Designing a minibinder for a bacterial ferredoxin

The target is the ferredoxin subunit of the bacterial naphthalene 1,2-dioxygenase system, a small protein that carries electrons to the dioxygenase. The site considered here mixes acidic side chains and accessible backbone groups with tyrosines, prolines and other residues suited to nonpolar packing.

Target sequence: MNWTRIAKVADVGDDEGMPFNLDGKELALFRSDGEFFATDNVCTHQYALLSDGYVEDGCVECPLHQAQFDLRTGEAKCAPATQPIRVYPIKVEEDDIYVAIE

The starting design is a helical minibinder of 91 residues: MREALRLLRDFYERLRRVSERELREEVREVKREWFREFRERRERNGGDYLSEDDVELFLEVLAVFRETFLRISAEEFLELLREVIREFERR

Folding the sequences together gives this model.
């Protein structure tokens, strides 16, 4: 795996999302319950930014169709049913957050 | 539209009353309420559709909330929110 530093722990608050780009991909970084997650930033159901979404209890809600996704697995949680979102390996070392997009 | 604008005016008054250090946390709280309004409106409309104007307003407000990650001043943030409110009041 090729780990890339993308942010510091302090850059994202609890229950927040922030966008980032890596190697031409639009991605999102999330924090929930002290844990960090990385996903594609474009909602699979429609073009919307998941980083603008509402984060709670390890899930994010898309702004446009209120689709909810599990940040750990990428699976859609309820109606309207959609395909899952892609999630990426993430790790935290000291104050730095790393992602692997392979 | 009118109910959403009333909620936004309430958000503006609440956000202007907190210190700059508290602003990010209060924005997270009002963002939660903003998503709840969206969800409730969809449920009232049968679950599938919001008007184009409603979607535009909700997305414009979310863009303002995003500015907190760009570390602009509280005054700049509040002015952006106020301008969205003014724009939609004229529609």

All structures here are computed, and every effect on binding comes from a calculated assessment of the interface rather than a measurement. Each candidate is made from the current lead, the best design so far, and is compared with it. Mutations always refer to the binder.

1. The starting design has no reliable placement on the target, so its F69, in helix 3, has no defined partner. What does F69V do? It is predicted to stabilize the complex, and this candidate becomes the current lead. The binder now takes up a definite position, with V69 resting against target M18. A small branched side chain plausibly fits beside that methionine where an aromatic ring is too bulky.

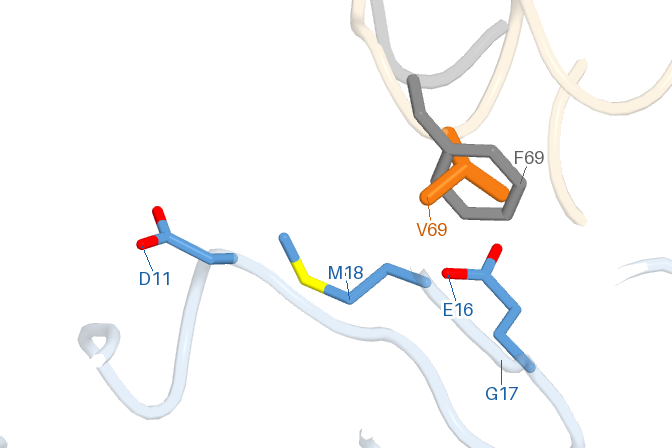
F69V near target D11, E16, G17 and M18, with the old side chain in gray, the new one in orange and target residues in blue. Here and below, any dashes link polar atoms that lie close in one sampled model; the description keeps to bonds found in a majority of the models.

2. Binder R39, in helix 2, forms a salt bridge with target E61. How does R39E fare? Predicted affinity decreases sharply, and the lead is unchanged. The candidate has no dependable binding position. The likely cause is the charge reversal, which removes an attraction and sets one carboxylate opposite another.

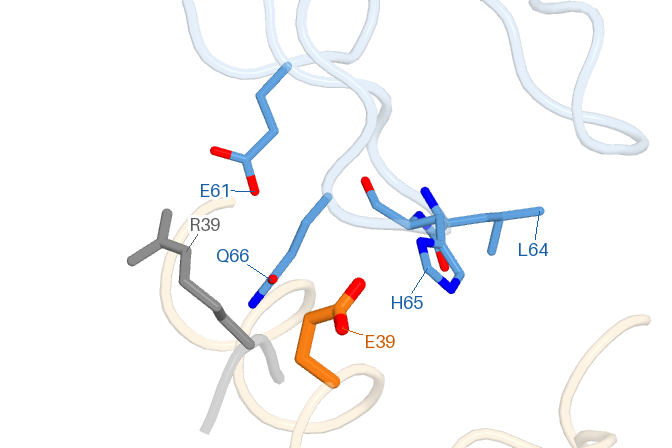
R39E with target E61, L64, H65 and Q66.

3. In helix 3, binder F58 lies against target P63 and L64. What follows from F58M? The candidate ranks about the same and is not kept. M58 only grazes target P63, and binder R42 loses a hydrogen bond to the backbone of target L64. Since these losses cost so little, the aromatic ring appears dispensable.

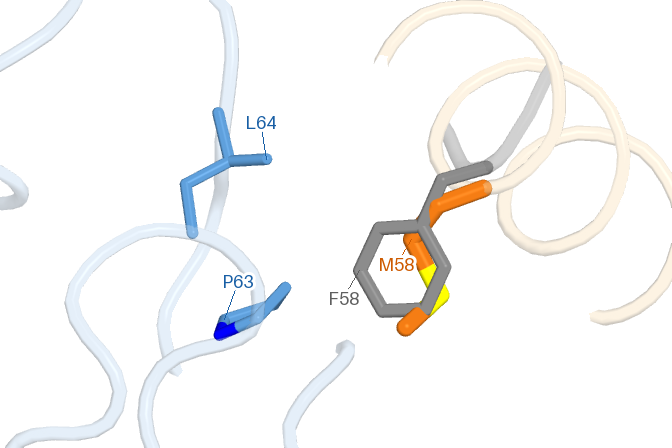
F58M beside target P63 and L64.

4. Binder E79, in helix 4, has no lasting contact with the target. Does E79R matter? Predicted affinity is essentially unchanged, so E79 stays. R79 finds no partner either, although binder R28 gains a salt bridge with target E16. Adding positive charge away from the interface seems to offer little, even against an acidic target.

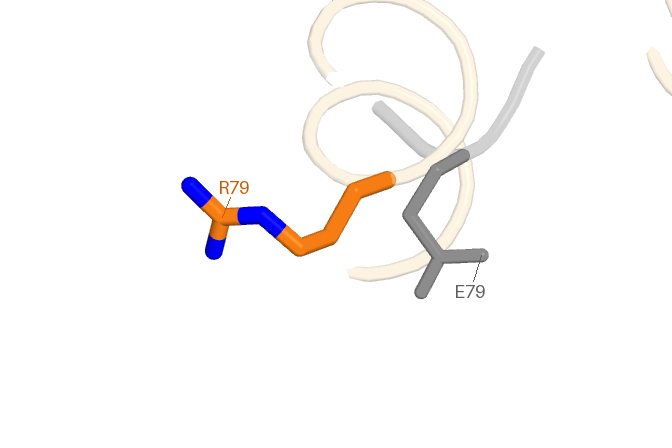
E79R, with no target residue near enough to draw.

5. Binder R39 still pairs with target E61. What happens with the nonpolar substitution R39L? It is predicted to destabilize the complex and is set aside. The binder can no longer be placed with confidence, though the penalty is milder than for glutamate. That order makes chemical sense if leucine merely forfeits a polar interaction while glutamate also adds repulsion.

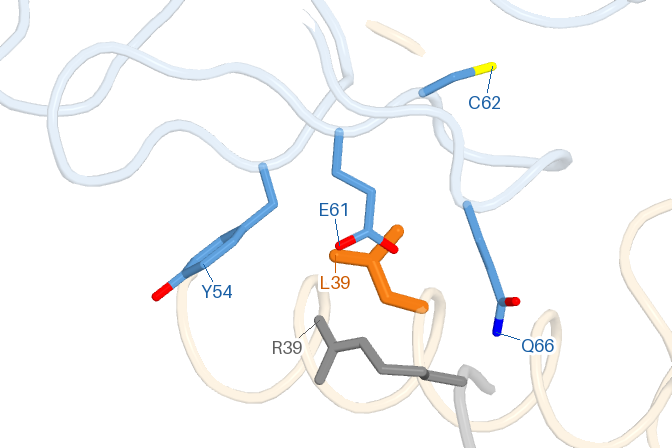
R39L laid onto the earlier design's pose, with target Y54, E61, C62 and Q66.

6. Binder D48 sits in a loop and brushes target L64 and H65. What is the effect of D48G? The ranking hardly moves, and the lead keeps D48. G48 makes no persistent contact, while the salt bridge between binder R28 and target E16 appears again. The aspartate's glancing contacts probably contribute little.

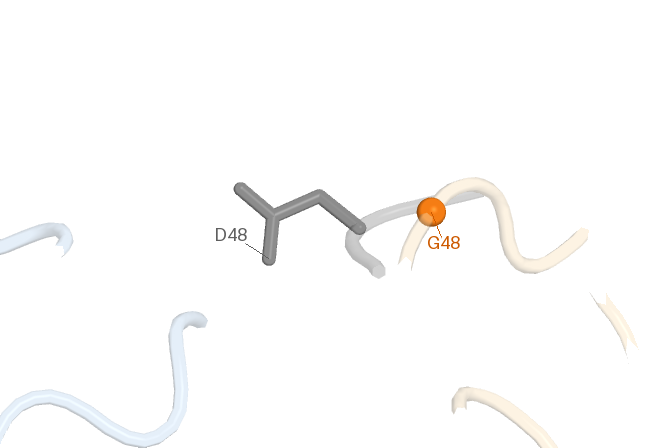
D48G with the old binder laid onto the new pose and no target residue close enough to draw.

7. Binder F11, in helix 1, has no regular target partner, while F58 rests on target P63 and L64. How do F11I and F58M perform together? Predicted affinity increases, and both mutations enter the lead. I11 stays out of the interface, and M58 sits against target P63. Because F58M alone is neutral, the gain seems to need F11I, by itself or in combination. It may adjust how the binder's helices fit together, but the target contacts do not explain the result.

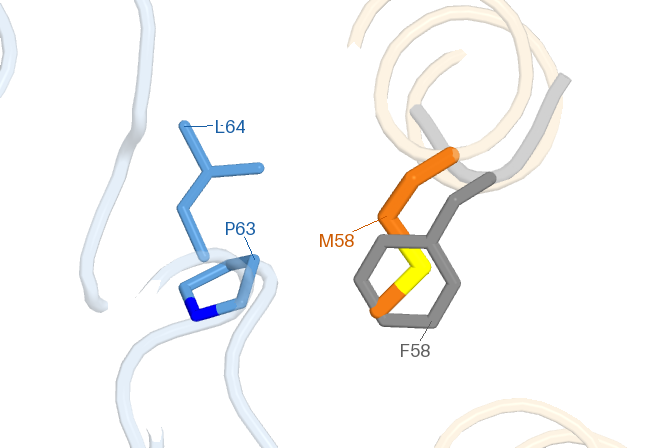
F58M in the paired candidate, with target P63 and L64.

8. Binder R39 now leans on target Q66 as well as forming its salt bridge with target E61, and the binder's loop residue R71 has no stable partner. What comes of R39H with R71G? This candidate ranks higher and becomes the current lead. H39 hydrogen bonds to both target residues and still lies against Q66, while G71 remains unengaged. Histidine's compact polar ring may suit this pair of partners, but a change in the loop's flexibility could also contribute, and neither mutation is tested alone.

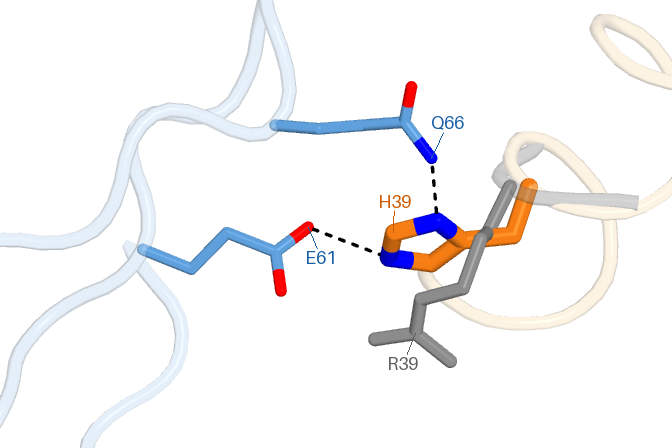
R39H with target E61 and Q66.

9. Binder K31, in helix 2, hydrogen bonds to the backbone of target D52 and G53, and binder V69 touches target E16 and M18. Where do K31Y and V69Y leave the design? Predicted affinity is much lower, and both are discarded. No convincing arrangement of the complex remains. Tyrosine cannot reproduce lysine's charged, flexible hydrogen bond donor, and at position 69 it restores aromatic bulk like that of the starting design. Either change could be responsible.

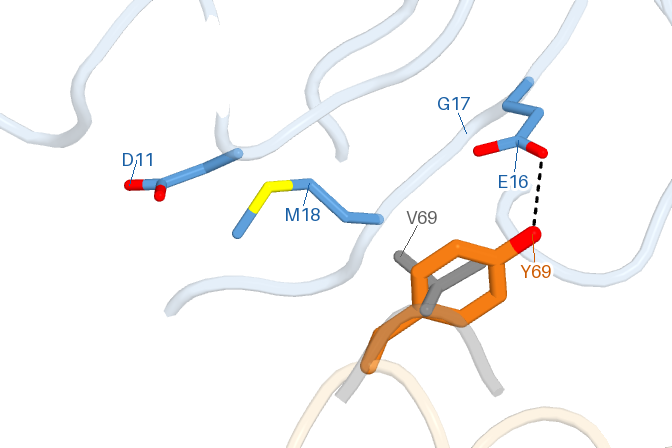
V69Y with target D11, E16, G17 and M18.

10. Binder R32, in helix 2, lies along target Y54 and hydrogen bonds to it, while binder M58 meets target P63. What do R32M and M58L do? The pair is predicted to destabilize the complex greatly, so the lead stands. The binder's position becomes uncertain, leaving no new contacts to inspect. Methionine gives up the arginine's polar tip, and branched leucine may fit poorly beside the proline, but the cause cannot be assigned to either.

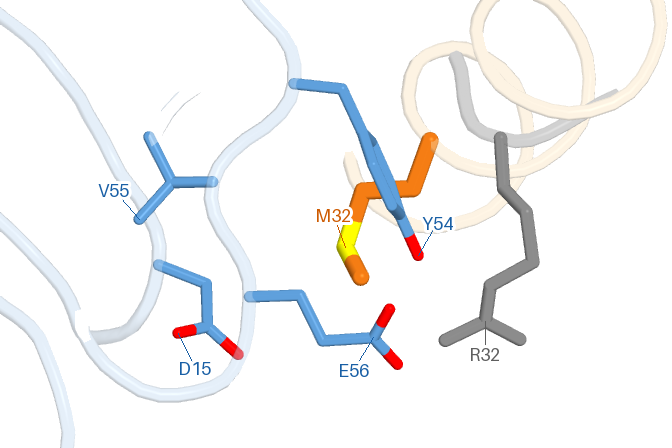
R32M laid onto the earlier design's pose, with target D15, Y54, V55 and E56.

11. One helical turn from R32 and its target partner Y54, binder F35 nestles against target G53, Y54 and P63. How does R32L with F35T compare? It ranks far lower and is dropped. L32 only skims target D15 and Y54, and T35 retains just Y54. Elsewhere, binder K31 and H39 lose hydrogen bonds to target G53 and Q66, respectively, and binder V55 leaves target L64. Threonine is probably too small to cover the surface under the phenyl ring, although R32L may share the blame.

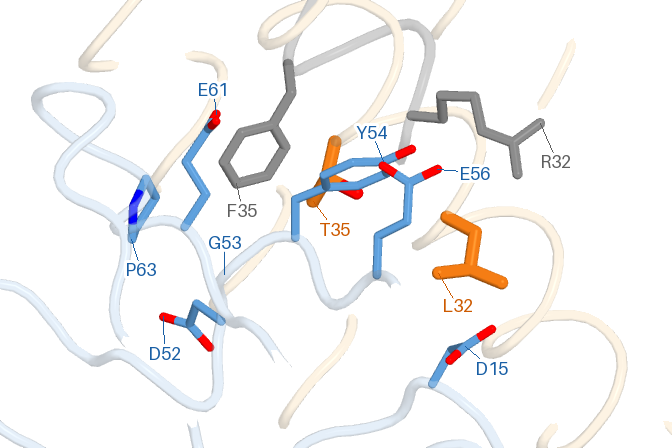
F35T and R32L with target residues including D15, G53, Y54 and P63.

12. Binder V55, in helix 3, contacts target L64. What is the result of V55D? Predicted affinity is higher, and D55 is carried forward. The aspartate still touches target L64, binder M58 now reaches that leucine too, and binder L59 gains contact with target Y47. An acid is not an obvious partner for leucine, so the benefit may be indirect, arising from a better seating of helix 3.

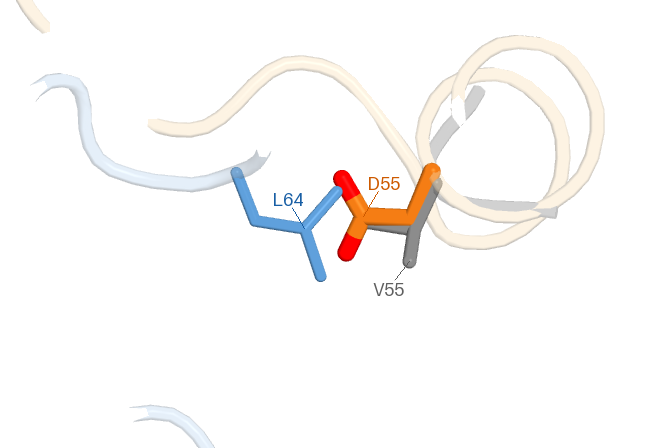
V55D beside target L64.

13. In helix 2, binder R24 hydrogen bonds to the backbone of target D11 and forms a salt bridge with target E16, while binder R42 bonds to the backbone of target L64. What happens with R24I and R42K? Predicted affinity decreases steeply, and the lead keeps both arginines. K42 preserves the backbone bond, but I24 loses hold of the target. This points to position 24, where isoleucine can supply neither polar interaction, though a cost from R42K is not excluded.

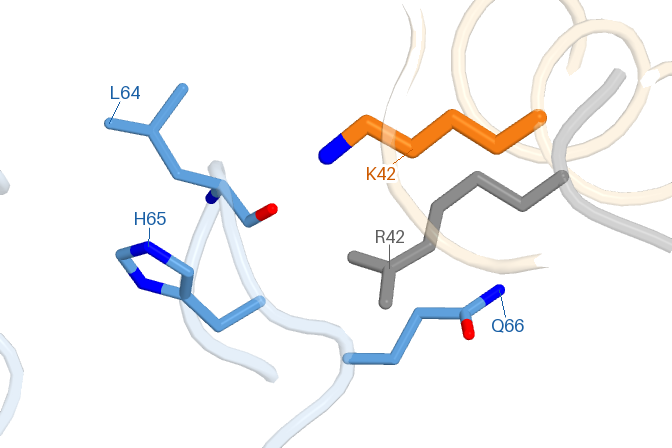
R42K with target L64, H65 and Q66.

14. Binder R28, also in helix 2, bonds to the backbone of target D14 and rests against target E16. Binder H39 touches and hydrogen bonds to target Q66. What do R28K and H39L bring? The candidate ranks lower and is not adopted. K28 keeps both of the arginine's contacts, whereas L39 touches target Q66 without a hydrogen bond. That missing bond is the likelier cause, in keeping with the earlier result for leucine at position 39.

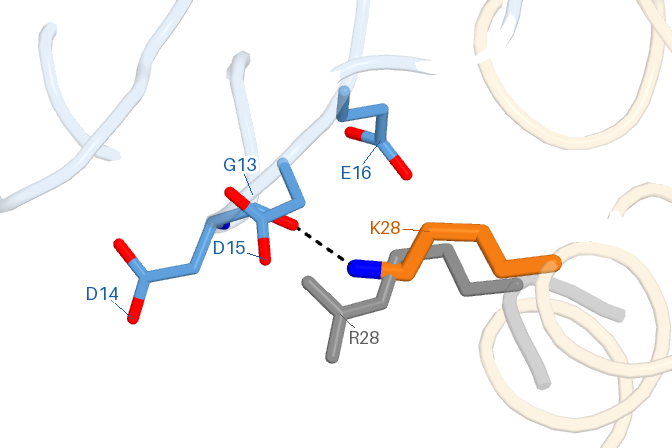
R28K with target G13, D14, D15 and E16.

15. Binder R28 engages target D14 and E16, binder R32 lies against target Y54, and T68, in helix 3, has no consistent partner. How do R28K, R32G and T68V fare together? They are predicted to stabilize the complex, and all three join the lead. K28 keeps the old contacts and adds a salt bridge with target E16. G32 scarcely reaches target Y54, V68 stays unengaged, and binder V69 loses contact with target M18. The salt bridge may help, but a similar one brings no gain in candidates 4 and 6, and no single mutation can be credited. A long side chain at position 32 is evidently unnecessary in this setting.

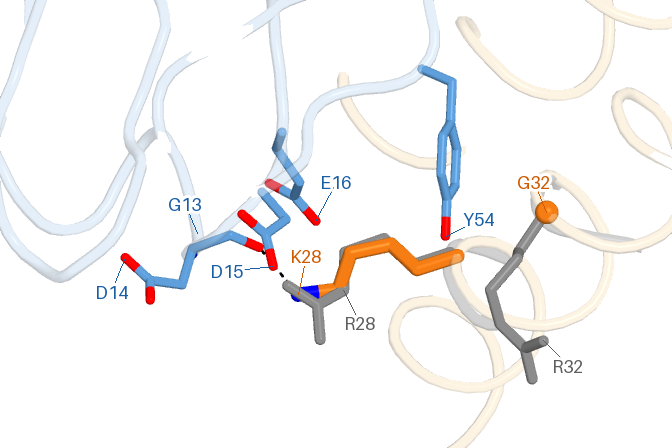
R28K and R32G with target G13, D14, D15, E16 and Y54.

16. Binder Y49 is a loop residue with no sustained target contact. Does Y49S change anything? Predicted affinity stays about level, and the lead retains Y49. Serine makes no lasting contact either, and binder L59 parts from target Y47. Neither the loop's aromatic ring nor that particular contact seems to count for much.

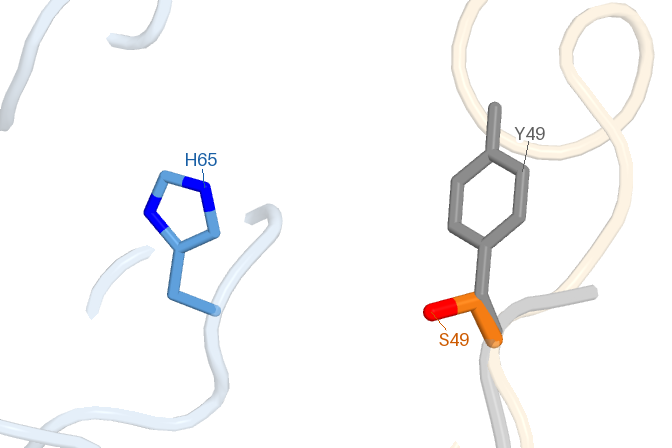
Y49S near target H65.

17. In the current lead, binder R42 rests against target Q66. What does R42L do? It is predicted to destabilize the complex severely and is rejected. L42 has no steady partner, the binder shifts on the target, and binder L59 loses target Y47. This single mutation shows that position 42 matters more than its modest contact suggests. A long side chain with a polar, positive tip may help hold the binder in register.

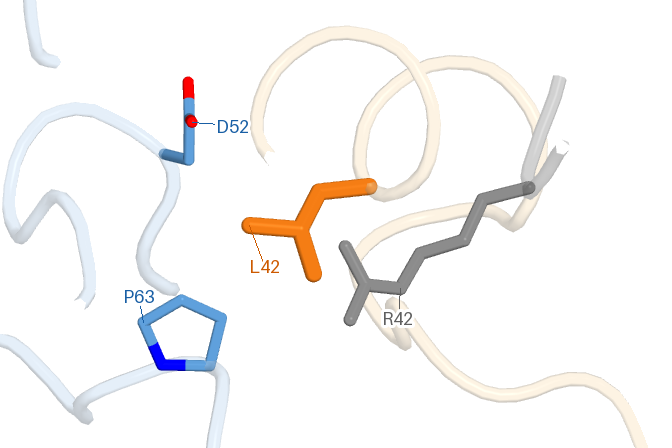
R42L with the old binder laid onto the new pose, showing target D52 and P63.

18. Binder F35 spans target G53, Y54, E61 and P63. In helix 3, binder M58 touches target P63, and L70 just reaches target M18. What is the outcome of F35L, M58Y and L70V? The candidate ranks much lower, and none of the mutations is kept. It has no trustworthy binding position. Losing the ring at position 35 is a plausible cause, as in candidate 11, but tyrosine at 58 or valine at 70 could also disturb the fit.

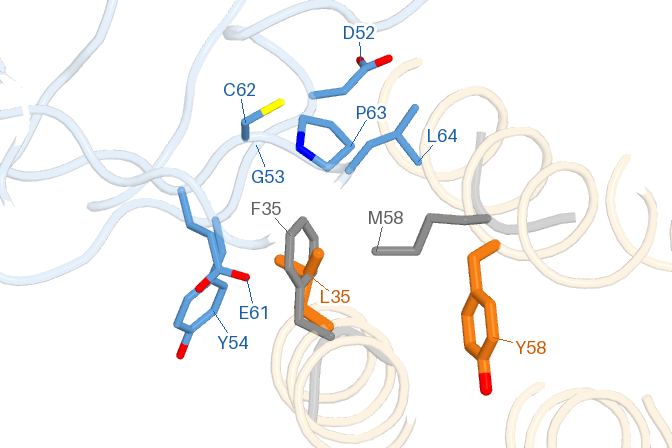
F35L and M58Y laid onto the earlier design's pose, with target residues including G53, Y54, E61, P63 and L64.

19. Binder R24 holds the backbone of target D11 and the side chain of target E16, while binder F35 covers the patch around target Y54 and P63. How does R24L with F35M turn out? Predicted affinity is far lower, and the lead is unchanged. The binder again lacks a well-defined placement. Leucine cannot make the arginine's polar bonds, and methionine lacks a flat aromatic face. Both losses probably matter, given the other candidates at these positions, though neither position is ever changed alone.

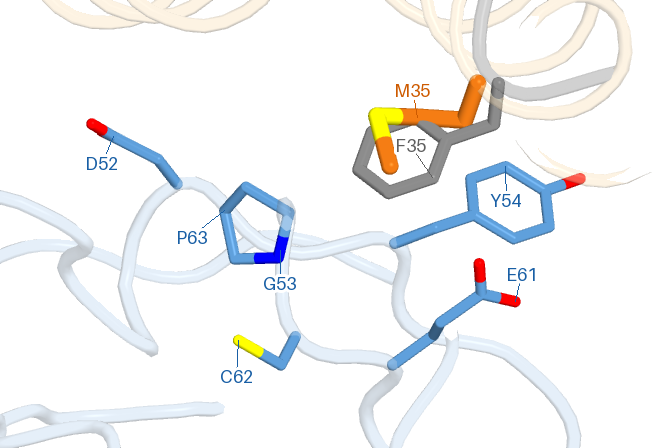
F35M laid onto the earlier design's pose, with target D52, G53, Y54, E61, C62 and P63.

The best design overall is candidate 15, which carries F11I, R28K, R32G, R39H, V55D, F58M, T68V, F69V and R71G. It ranks far higher than the starting design, and its interface is predicted with confidence.

Final sequence: MREALRLLRDIYERLRRVSERELREEVKEVKGEWFREFHERRERNGGDYLSEDDDELMLEVLAVFREVVLGISAEEFLELLREVIREFERR

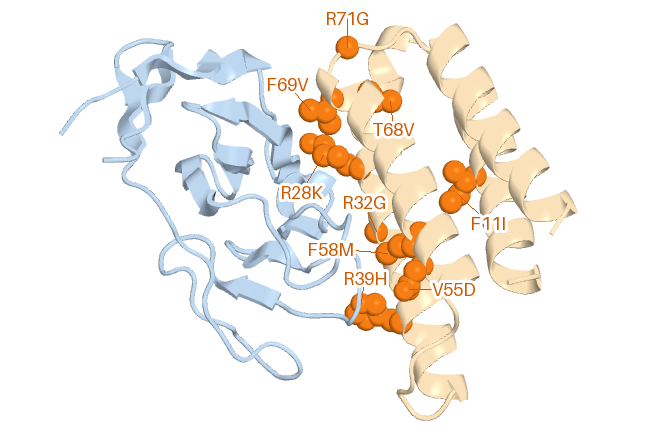
The whole final complex, with the target in pale blue, the binder in pale orange and side chains that differ from the start as orange spheres.

The predictions favor a binder that meets this target with helices 2 and 3. Along helix 2, they favor positive hydrogen bond donors: R24 and K28 pair with target E16 and bond to the backbone of target D11 and D14, respectively, while K31 reaches the backbone of target D52 and G53. Phenylalanine appears best at position 35, over target Y54 and P63. Position 39 prefers a donor such as histidine or arginine facing target E61 and Q66, and position 42 prefers arginine to leucine.

Helix 3 supplies mostly packing. Binder D55 meets target L64, M58 meets target P63, L59 covers target Y47, A48, P63 and L64, and L62 touches target D52 and P63. Binder R66 lies against target P19 and forms a salt bridge with target D52. Positions 59, 62 and 66 are never varied, so their roles rest on the modelled structure alone. At position 69, a small side chain such as valine is favored.

The predictions argue against an acid or leucine at position 39, leucine at 42 and aromatic bulk at 69. With less certainty, because the mutations come in combinations, they also argue against making position 24 nonpolar, replacing the lysine at 31 or removing the ring at 35.